The starting design is a 93-residue helical minibinder that lays its fourth and fifth helices across the strands and neighbouring loops of its target, a bacterial DUF736 domain-containing protein.

Target: MANIGTFTAQNNGFTGTVRTLTLNVKARFIPCDKSSEHAPDFRIQTLGGYDIGAAWQKISQAERPYLSVTLDDPSFPATLYARLIEEENGKHQLIWSRSKPSA

Starting design: GIDRLIRRLERLVDQGRVQAALDVAREAVELAERGGVSPRQFERYKRILRRLARLAKRGPNAEEKLMFIDNVEDRMEPAANREEYEAWRRRNR

Modelled complex:
């Protein structure tokens, strides 16, 4: 797993940075009204307003809240799946994991 | 197809074979990402994953296994609701 961003709560959403080897963008999680059960709870935009993804509020199997995050753009080779998780200090980390065979 | 993997997943969970079930759960999401999955198939998958999580909580490496279960569910959801999600993306640009 890898930390690919750090976010703080702002404006009923989150603001922070997505950073990978090829990405370094400031982004916002902007709340959306759910129009249906499967609709996202947040849209994700760069600070310039470019849509790059969505997030859904979830409760983990360990009974902790998190956001399930998708980031997607024509420049990506595949959709990026991550989760936004609150740390003990109130900061939120964007955690990515690669699908790997079990060891 | 994916129905066969979901049935195999359920049988492994019924048998209490946690690690084997996790492997099949991963195979199911990989197939769903390539070939799709219906909302009904996804609901069945989720119900089985809840049962698997209860077993994994009692065994070794519980935290890692529970995170893995969350990940495969989260990956399969867009595959089951792809048209709805893509329509939402277009409306919210």
């Amino acid at each position: 797993m890898a930390n690919i961003g750090t976010f703080t709560a702002q404006n009923n959403g989150f603001t922070g940075t997505v950073r990978t080897l090829t990405l370094n963008v400031k982004a916002r999680f902007i709340p959306c009204d759910k129009s249906s059960e499967h609709a996202p709870d947040f849209r994700i935009q760069t600070l310039g307003g470019y849509d790059i993804g969505a997030a859904w509020q979830k409760i983990s199997q360990a009974e902790r809240p998190y956001l399930s995050v998708t980031l997607d753009d024509p420049s990506f080779p595949a959709t990026l799946y991550a989760r936004l998780i609150e740390e003990e200090n109130g900061k939120h980390q964007l955690i990515w994991s690669r699908s790997k065979p079990s060891a | 197809g994916i129905d066969r993997l979901i049935r195999r997943l359920e049988r492994l969970v019924d048998q209490g074979r946690v690690q084997a079930a996790l492997d099949v759960a991963r195979e199911a999401v990989e197939l769903a990402e390539r070939g799709g999955v219906s909302p009904r198939q996804f609901e069945r998958y989720k119900r089985i994953l809840r049962r698997l999580a209860r077993l994994a909580k009692r065994g070794p490496n519980a935290e890692e296994k529970l995170m893995f279960i969350d990940n495969v569910e989260d990956r399969m959801e867009p595959a089951a609701n792809r048209e709805e999600y893509e329509a939402w993306r277009r409306r919210n640009r």

On helix 4, the binder's Asp70, Asn71 and Asp74 meet a polar patch that includes the target's Gln61, Tyr66, Ser68 and Arg83. On helix 5, Tyr85 and Trp88 rest against the target's Pro40. All structures and outcomes here are computed predictions, and experiments might find otherwise. Substitutions are always in the binder, and each design is compared with the baseline, the best design so far.

Problem: What does phenylalanine in place of Asp70, on helix 4, do?

Solution: Predicted binding is greatly reduced. Aspartate hydrogen-bonds to the backbone of the target's Gln61 and forms a salt bridge with its Arg83. Phenylalanine's ring can do neither, and the binder can no longer be placed reliably.

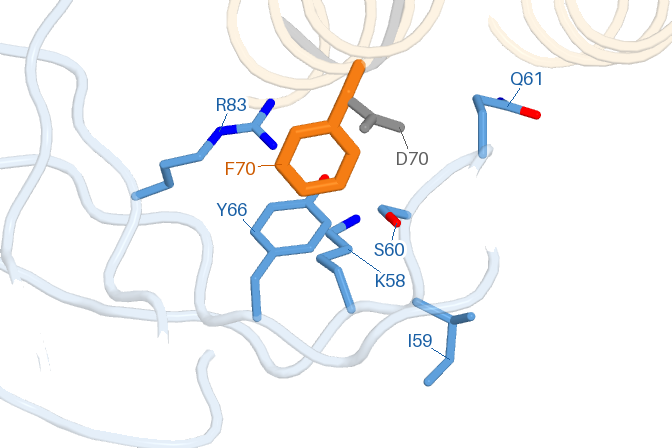
Phenylalanine (orange) in place of Asp70 (gray), overlaid on the earlier pose, with target residues including Gln61, Tyr66 and Arg83 in blue. Throughout, dashed lines are the polar contacts of just the one model drawn; the discussion ignores those that don't recur across predictions.

Problem: How does tyrosine in place of Asp70 fare?

Solution: It also ranks far lower, with no dependable pose. A hydroxyl on a bulky, neutral ring apparently cannot replace a compact carboxylate.

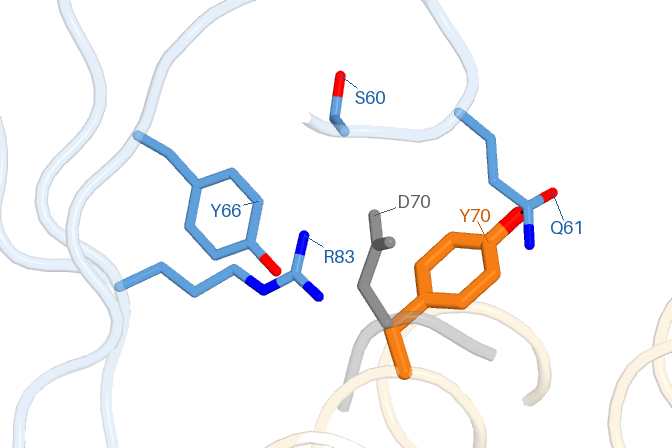
Tyrosine in place of Asp70, with the target's Ser60, Gln61, Tyr66 and Arg83.

Problem: What about tryptophan in place of Arg26, on helix 2?

Solution: Predicted binding is essentially unchanged. Arginine grazes the target's Ser99, Lys100 and Pro101, whereas tryptophan settles against the first two. Asp70 meanwhile loses contact with the target's Tyr66, and there is no net gain.

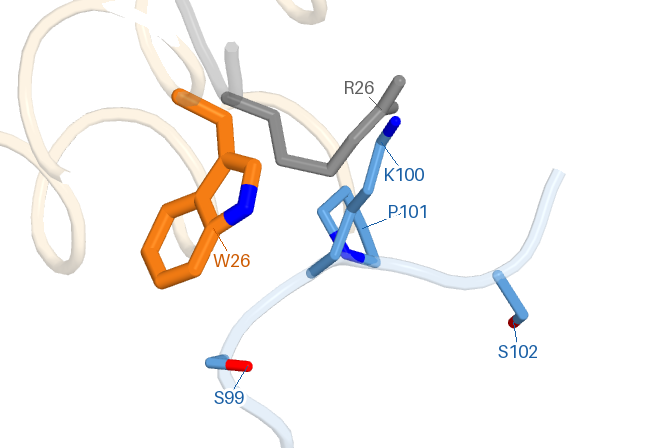
Tryptophan in place of Arg26, with the target's Ser99 through Ser102.

Problem: What follows from arginine in place of Glu33 on helix 2, with glutamate in place of Arg44 on helix 3?

Solution: The design ranks about level. Either residue at position 33 only brushes the target's Tyr81, and position 44 makes no lasting contact, which may explain why both charge reversals are tolerated.

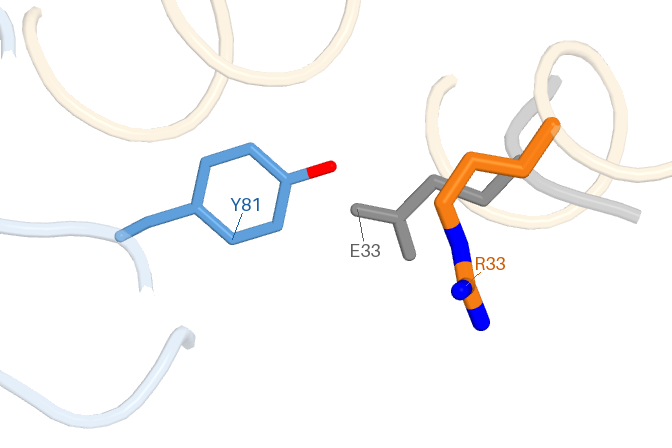
Arginine in place of Glu33, with the target's Tyr81.

Problem: How do alanine in place of Asp70 and glutamine in place of the terminal Arg93 work together?

Solution: The pair is far inferior by the score. Alanine gives up the hydrogen bond and salt bridge, and the binder's Ala53 and Leu66 come away from the target's Gln61. Position 93 only skims the target's Asp51 either way, so alanine is the likelier cause, though it is not tested alone.

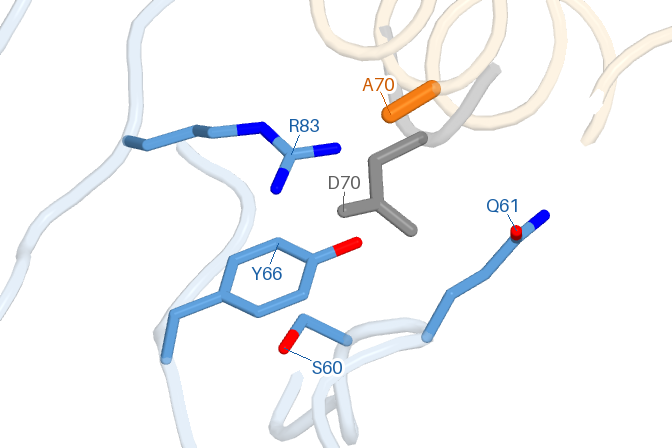
Alanine in place of Asp70, with the target's Ser60, Gln61, Tyr66 and Arg83.

Problem: What if helix 4 carries leucine in place of both Asn71 and Asp74?

Solution: Predicted binding is sharply reduced, and no trustworthy pose emerges. Asn71 hydrogen-bonds to the target's Arg83 and Ser97, and Asp74 to its Tyr66 and Ser68. Leucines would presumably leave these polar partners unsatisfied, but the two effects cannot be separated.

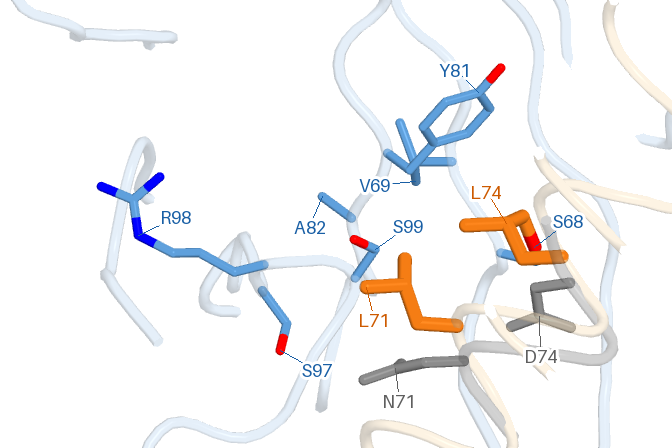
Leucines in place of Asn71 and Asp74, with target residues including Ser68, Tyr81 and Ser97.

Problem: Where does isoleucine in place of Glu33 rank?

Solution: It ranks higher and becomes the baseline. Like glutamate, isoleucine only grazes the target's Tyr81. Elsewhere, Trp88 gains contact with the target's Phe42, while Asp70 loses contact with its Tyr66. A nonpolar side chain may suit the nearby aromatic ring, but the contacts do not clearly explain the gain.

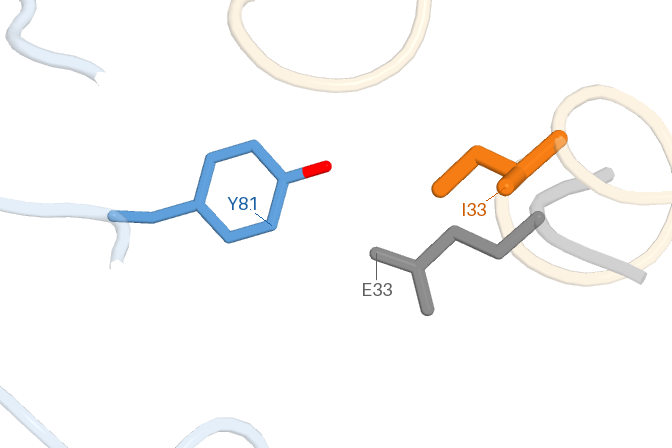
Isoleucine in place of Glu33, with the target's Tyr81.

Problem: What comes of tyrosine in place of Val72, on helix 4?

Solution: Predicted binding is improved, and the substitution is kept. Valine has no stable contact, whereas tyrosine lies against the target's Ser99 and hydrogen-bonds to its backbone. The binder's Phe68 also gains contact with the target's Ser99, Lys100 and Pro101. Longer reach and a polar tip probably help secure this loop.

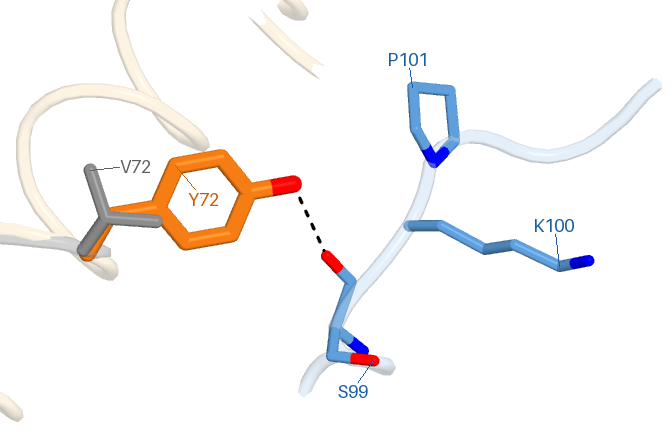
Tyrosine in place of Val72, with the target's Ser99, Lys100 and Pro101.

Problem: And tyrosine in place of Phe68, one turn away?

Solution: The ranking hardly moves. Both rings lie along the target's Ser99 to Pro101, and the added hydroxyl shows no new bond, suggesting that the ring does the work.

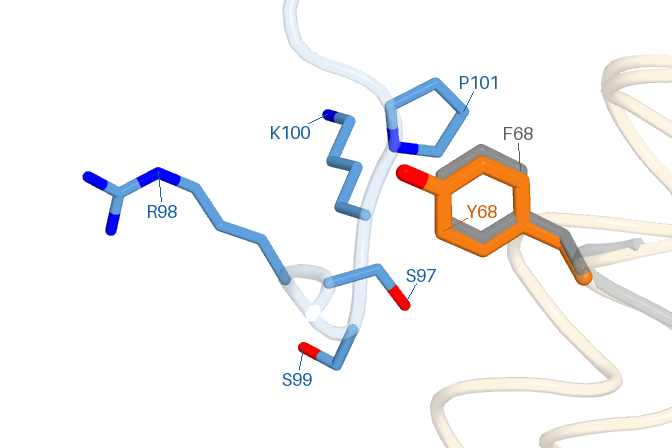
Tyrosine in place of Phe68, with the target's Ser97 through Pro101.

Problem: What does serine in place of Asp74 do?

Solution: Predicted binding is reduced. Serine keeps a hydrogen bond to the target's Ser68, but loses the one to its Tyr66, along with packing against its Lys58, Tyr66 and Ser68. The shorter, neutral side chain seems unable to span this patch.

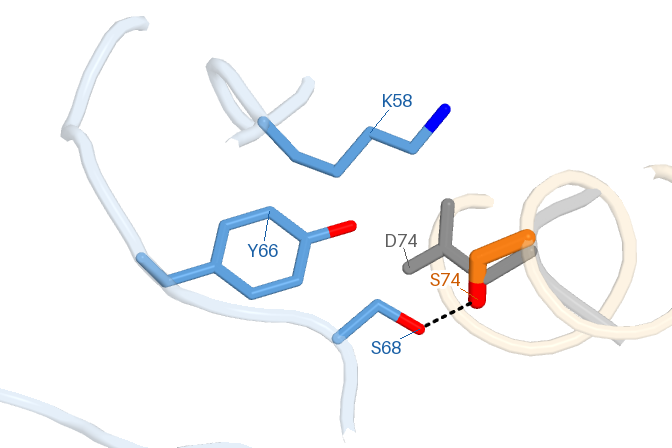
Serine in place of Asp74, with the target's Lys58, Tyr66 and Ser68.

Problem: How does glutamine in place of Arg26 compare?

Solution: It is about equal by the score. In this baseline, arginine rests against the target's Ser99 and Lys100. Glutamine keeps only the former contact, so the latter appears dispensable.

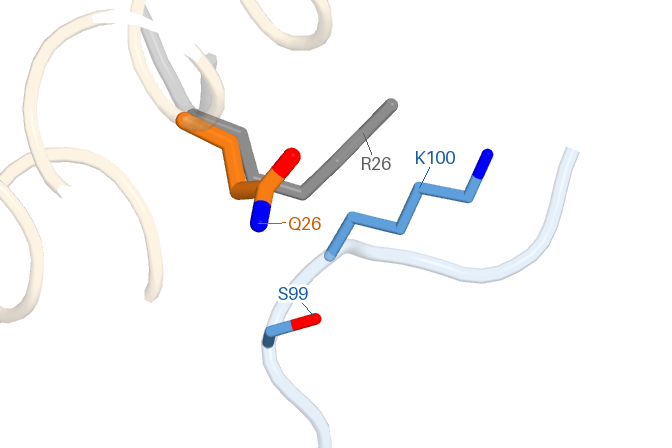
Glutamine in place of Arg26, with the target's Ser99 and Lys100.

Problem: What about arginine in place of Asn81, in the loop before helix 5?

Solution: Predicted binding is roughly unchanged. Asparagine touches the target's His38, and arginine adds a hydrogen bond to it. Helix 4, however, loses packing against the target's Lys58, His38 and Trp56, which may offset the gains.

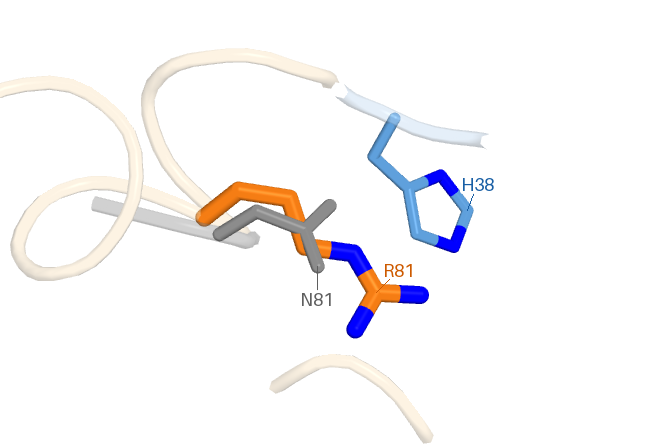
Arginine in place of Asn81, with the target's His38.

Problem: Where does threonine in place of Glu64, on helix 4, rank?

Solution: It ranks alongside the baseline. Glutamate only skirts the target's Pro101 and Ser102, and threonine has no persistent contact, so little seems to be at stake.

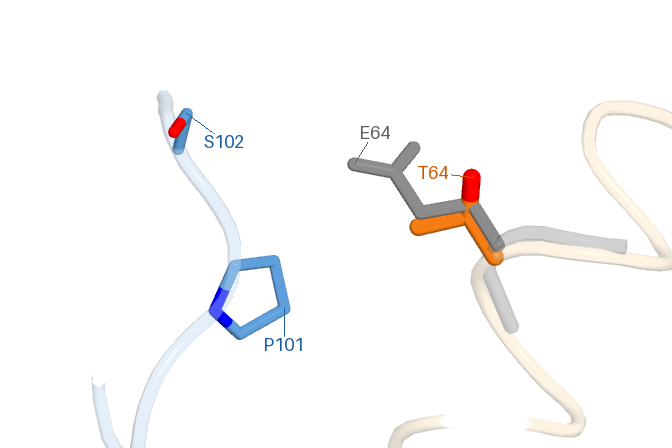
Threonine in place of Glu64, with the target's Pro101 and Ser102.

Problem: What follows from aspartate in place of Asn92, on helix 5?

Solution: Predicted binding stays much the same. Both residues lie against the target's Arg43, and aspartate adds a salt bridge. Near the chain's end, competition from water may leave such a pair worth little.

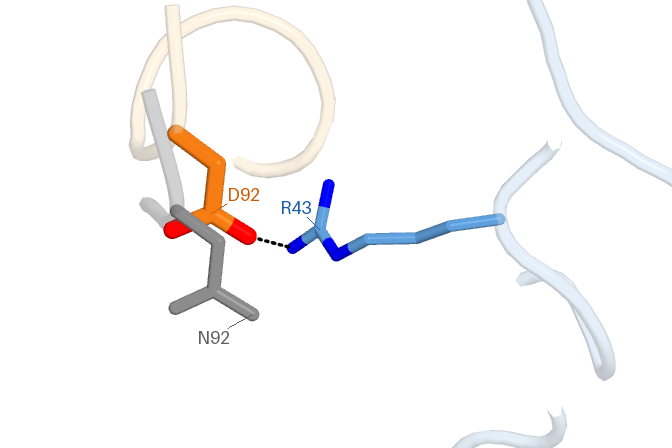
Aspartate in place of Asn92, with the target's Arg43.

Problem: How do arginine in place of Lys57 on helix 3 and phenylalanine in place of Leu66 on helix 4 fare?

Solution: The design roughly ties with the baseline. Arginine repeats lysine's hydrogen bond to the backbone of the target's Gln61, and phenylalanine, like leucine, covers its Gln61 and Ala62. The larger side chains apparently do the same jobs.

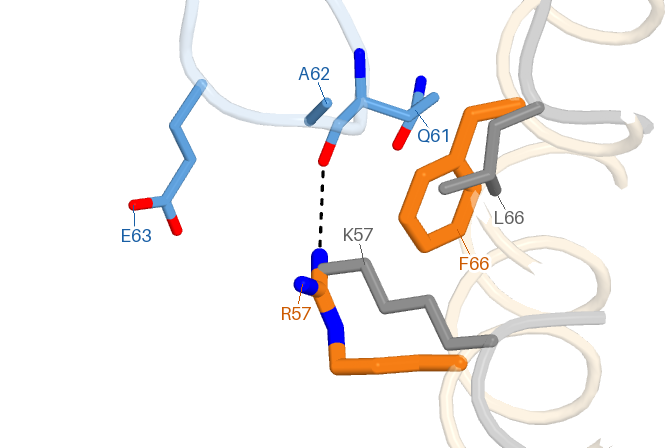
Arginine in place of Lys57 and phenylalanine in place of Leu66, with the target's Gln61, Ala62 and Glu63.

Problem: What does threonine in place of Asp70 do?

Solution: It ranks far lower. Threonine touches the target's Ser60 and Tyr66, but lacks aspartate's bonds to its Gln61 and Arg83, and the binder's Lys57 also loses its hydrogen bond. Since aromatic, small and now polar replacements all fall far short, the carboxylate itself probably matters.

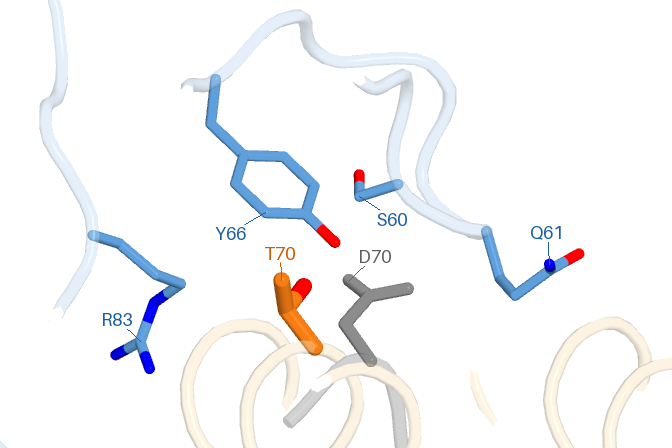
Threonine in place of Asp70, with the target's Ser60, Gln61, Tyr66 and Arg83.

Problem: What comes of methionine in place of Arg75 on helix 4, with tyrosine in place of Asn81?

Solution: The pair is superior by the score, and both are carried forward. Arginine leans on the target's Tyr81, while flexible, nonpolar methionine also reaches its Ser97 and Ser99. The binder's new tyrosine keeps the contact with the target's His38 and adds a hydrogen bond. Phe68 and Asn71 now engage the target's Arg98, although Asp74 loses its bond to the target's Ser68. A closer fit may explain the gain, but neither substitution can be credited alone.

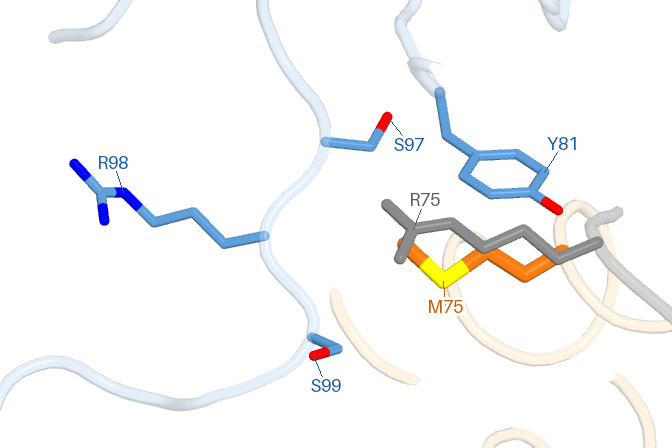
Methionine in place of Arg75, with the target's Tyr81, Ser97, Arg98 and Ser99.

Problem: How does glutamate in place of Gln15, on helix 1, compare?

Solution: Predicted binding is effectively unchanged, probably because neither side chain keeps any contact with the target.

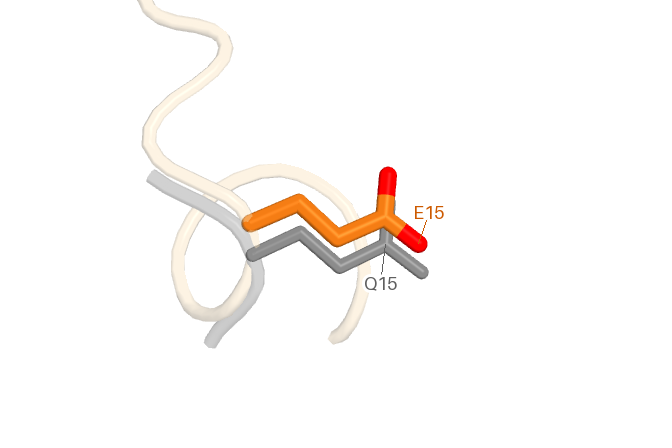
Glutamate in place of Gln15, with no target residue near enough to draw.

The best design overall combines Ile33, Tyr72, Met75 and Tyr81. It ranks far higher than the start, and its interface is predicted with confidence.

Final design: GIDRLIRRLERLVDQGRVQAALDVAREAVELAIRGGVSPRQFERYKRILRRLARLAKRGPNAEEKLMFIDNYEDMMEPAAYREEYEAWRRRNR

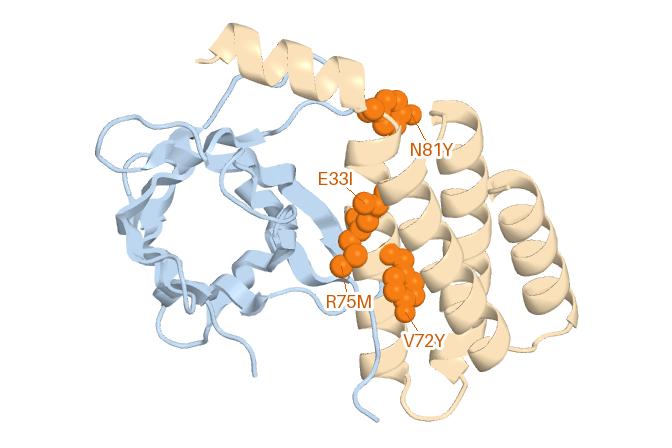
The final complex, with the target pale blue, the binder pale orange and the substituted side chains as orange spheres.

The predictions favor a polar centre on helix 4: aspartate at position 70 for the backbone of the target's Gln61, and aspartate at 74 for its Tyr66. Asn71 bonds to the target's Arg83 and Arg98, though it is never varied alone. Around this centre, they favor tyrosine at 72 and an aromatic ring at 68 against the target's Ser99 loop, isoleucine at 33 beside its Tyr81, and methionine at 75 together with tyrosine at 81. The binder's Tyr85 and Trp88 cover the target's Pro40 region, but no alternatives are tested there.

The substitutions to avoid are those that remove the carboxylate at 70, shorten the side chain at 74, or make 71 and 74 nonpolar together. At the rim, an extra contact or salt bridge does not by itself promise improved predicted binding.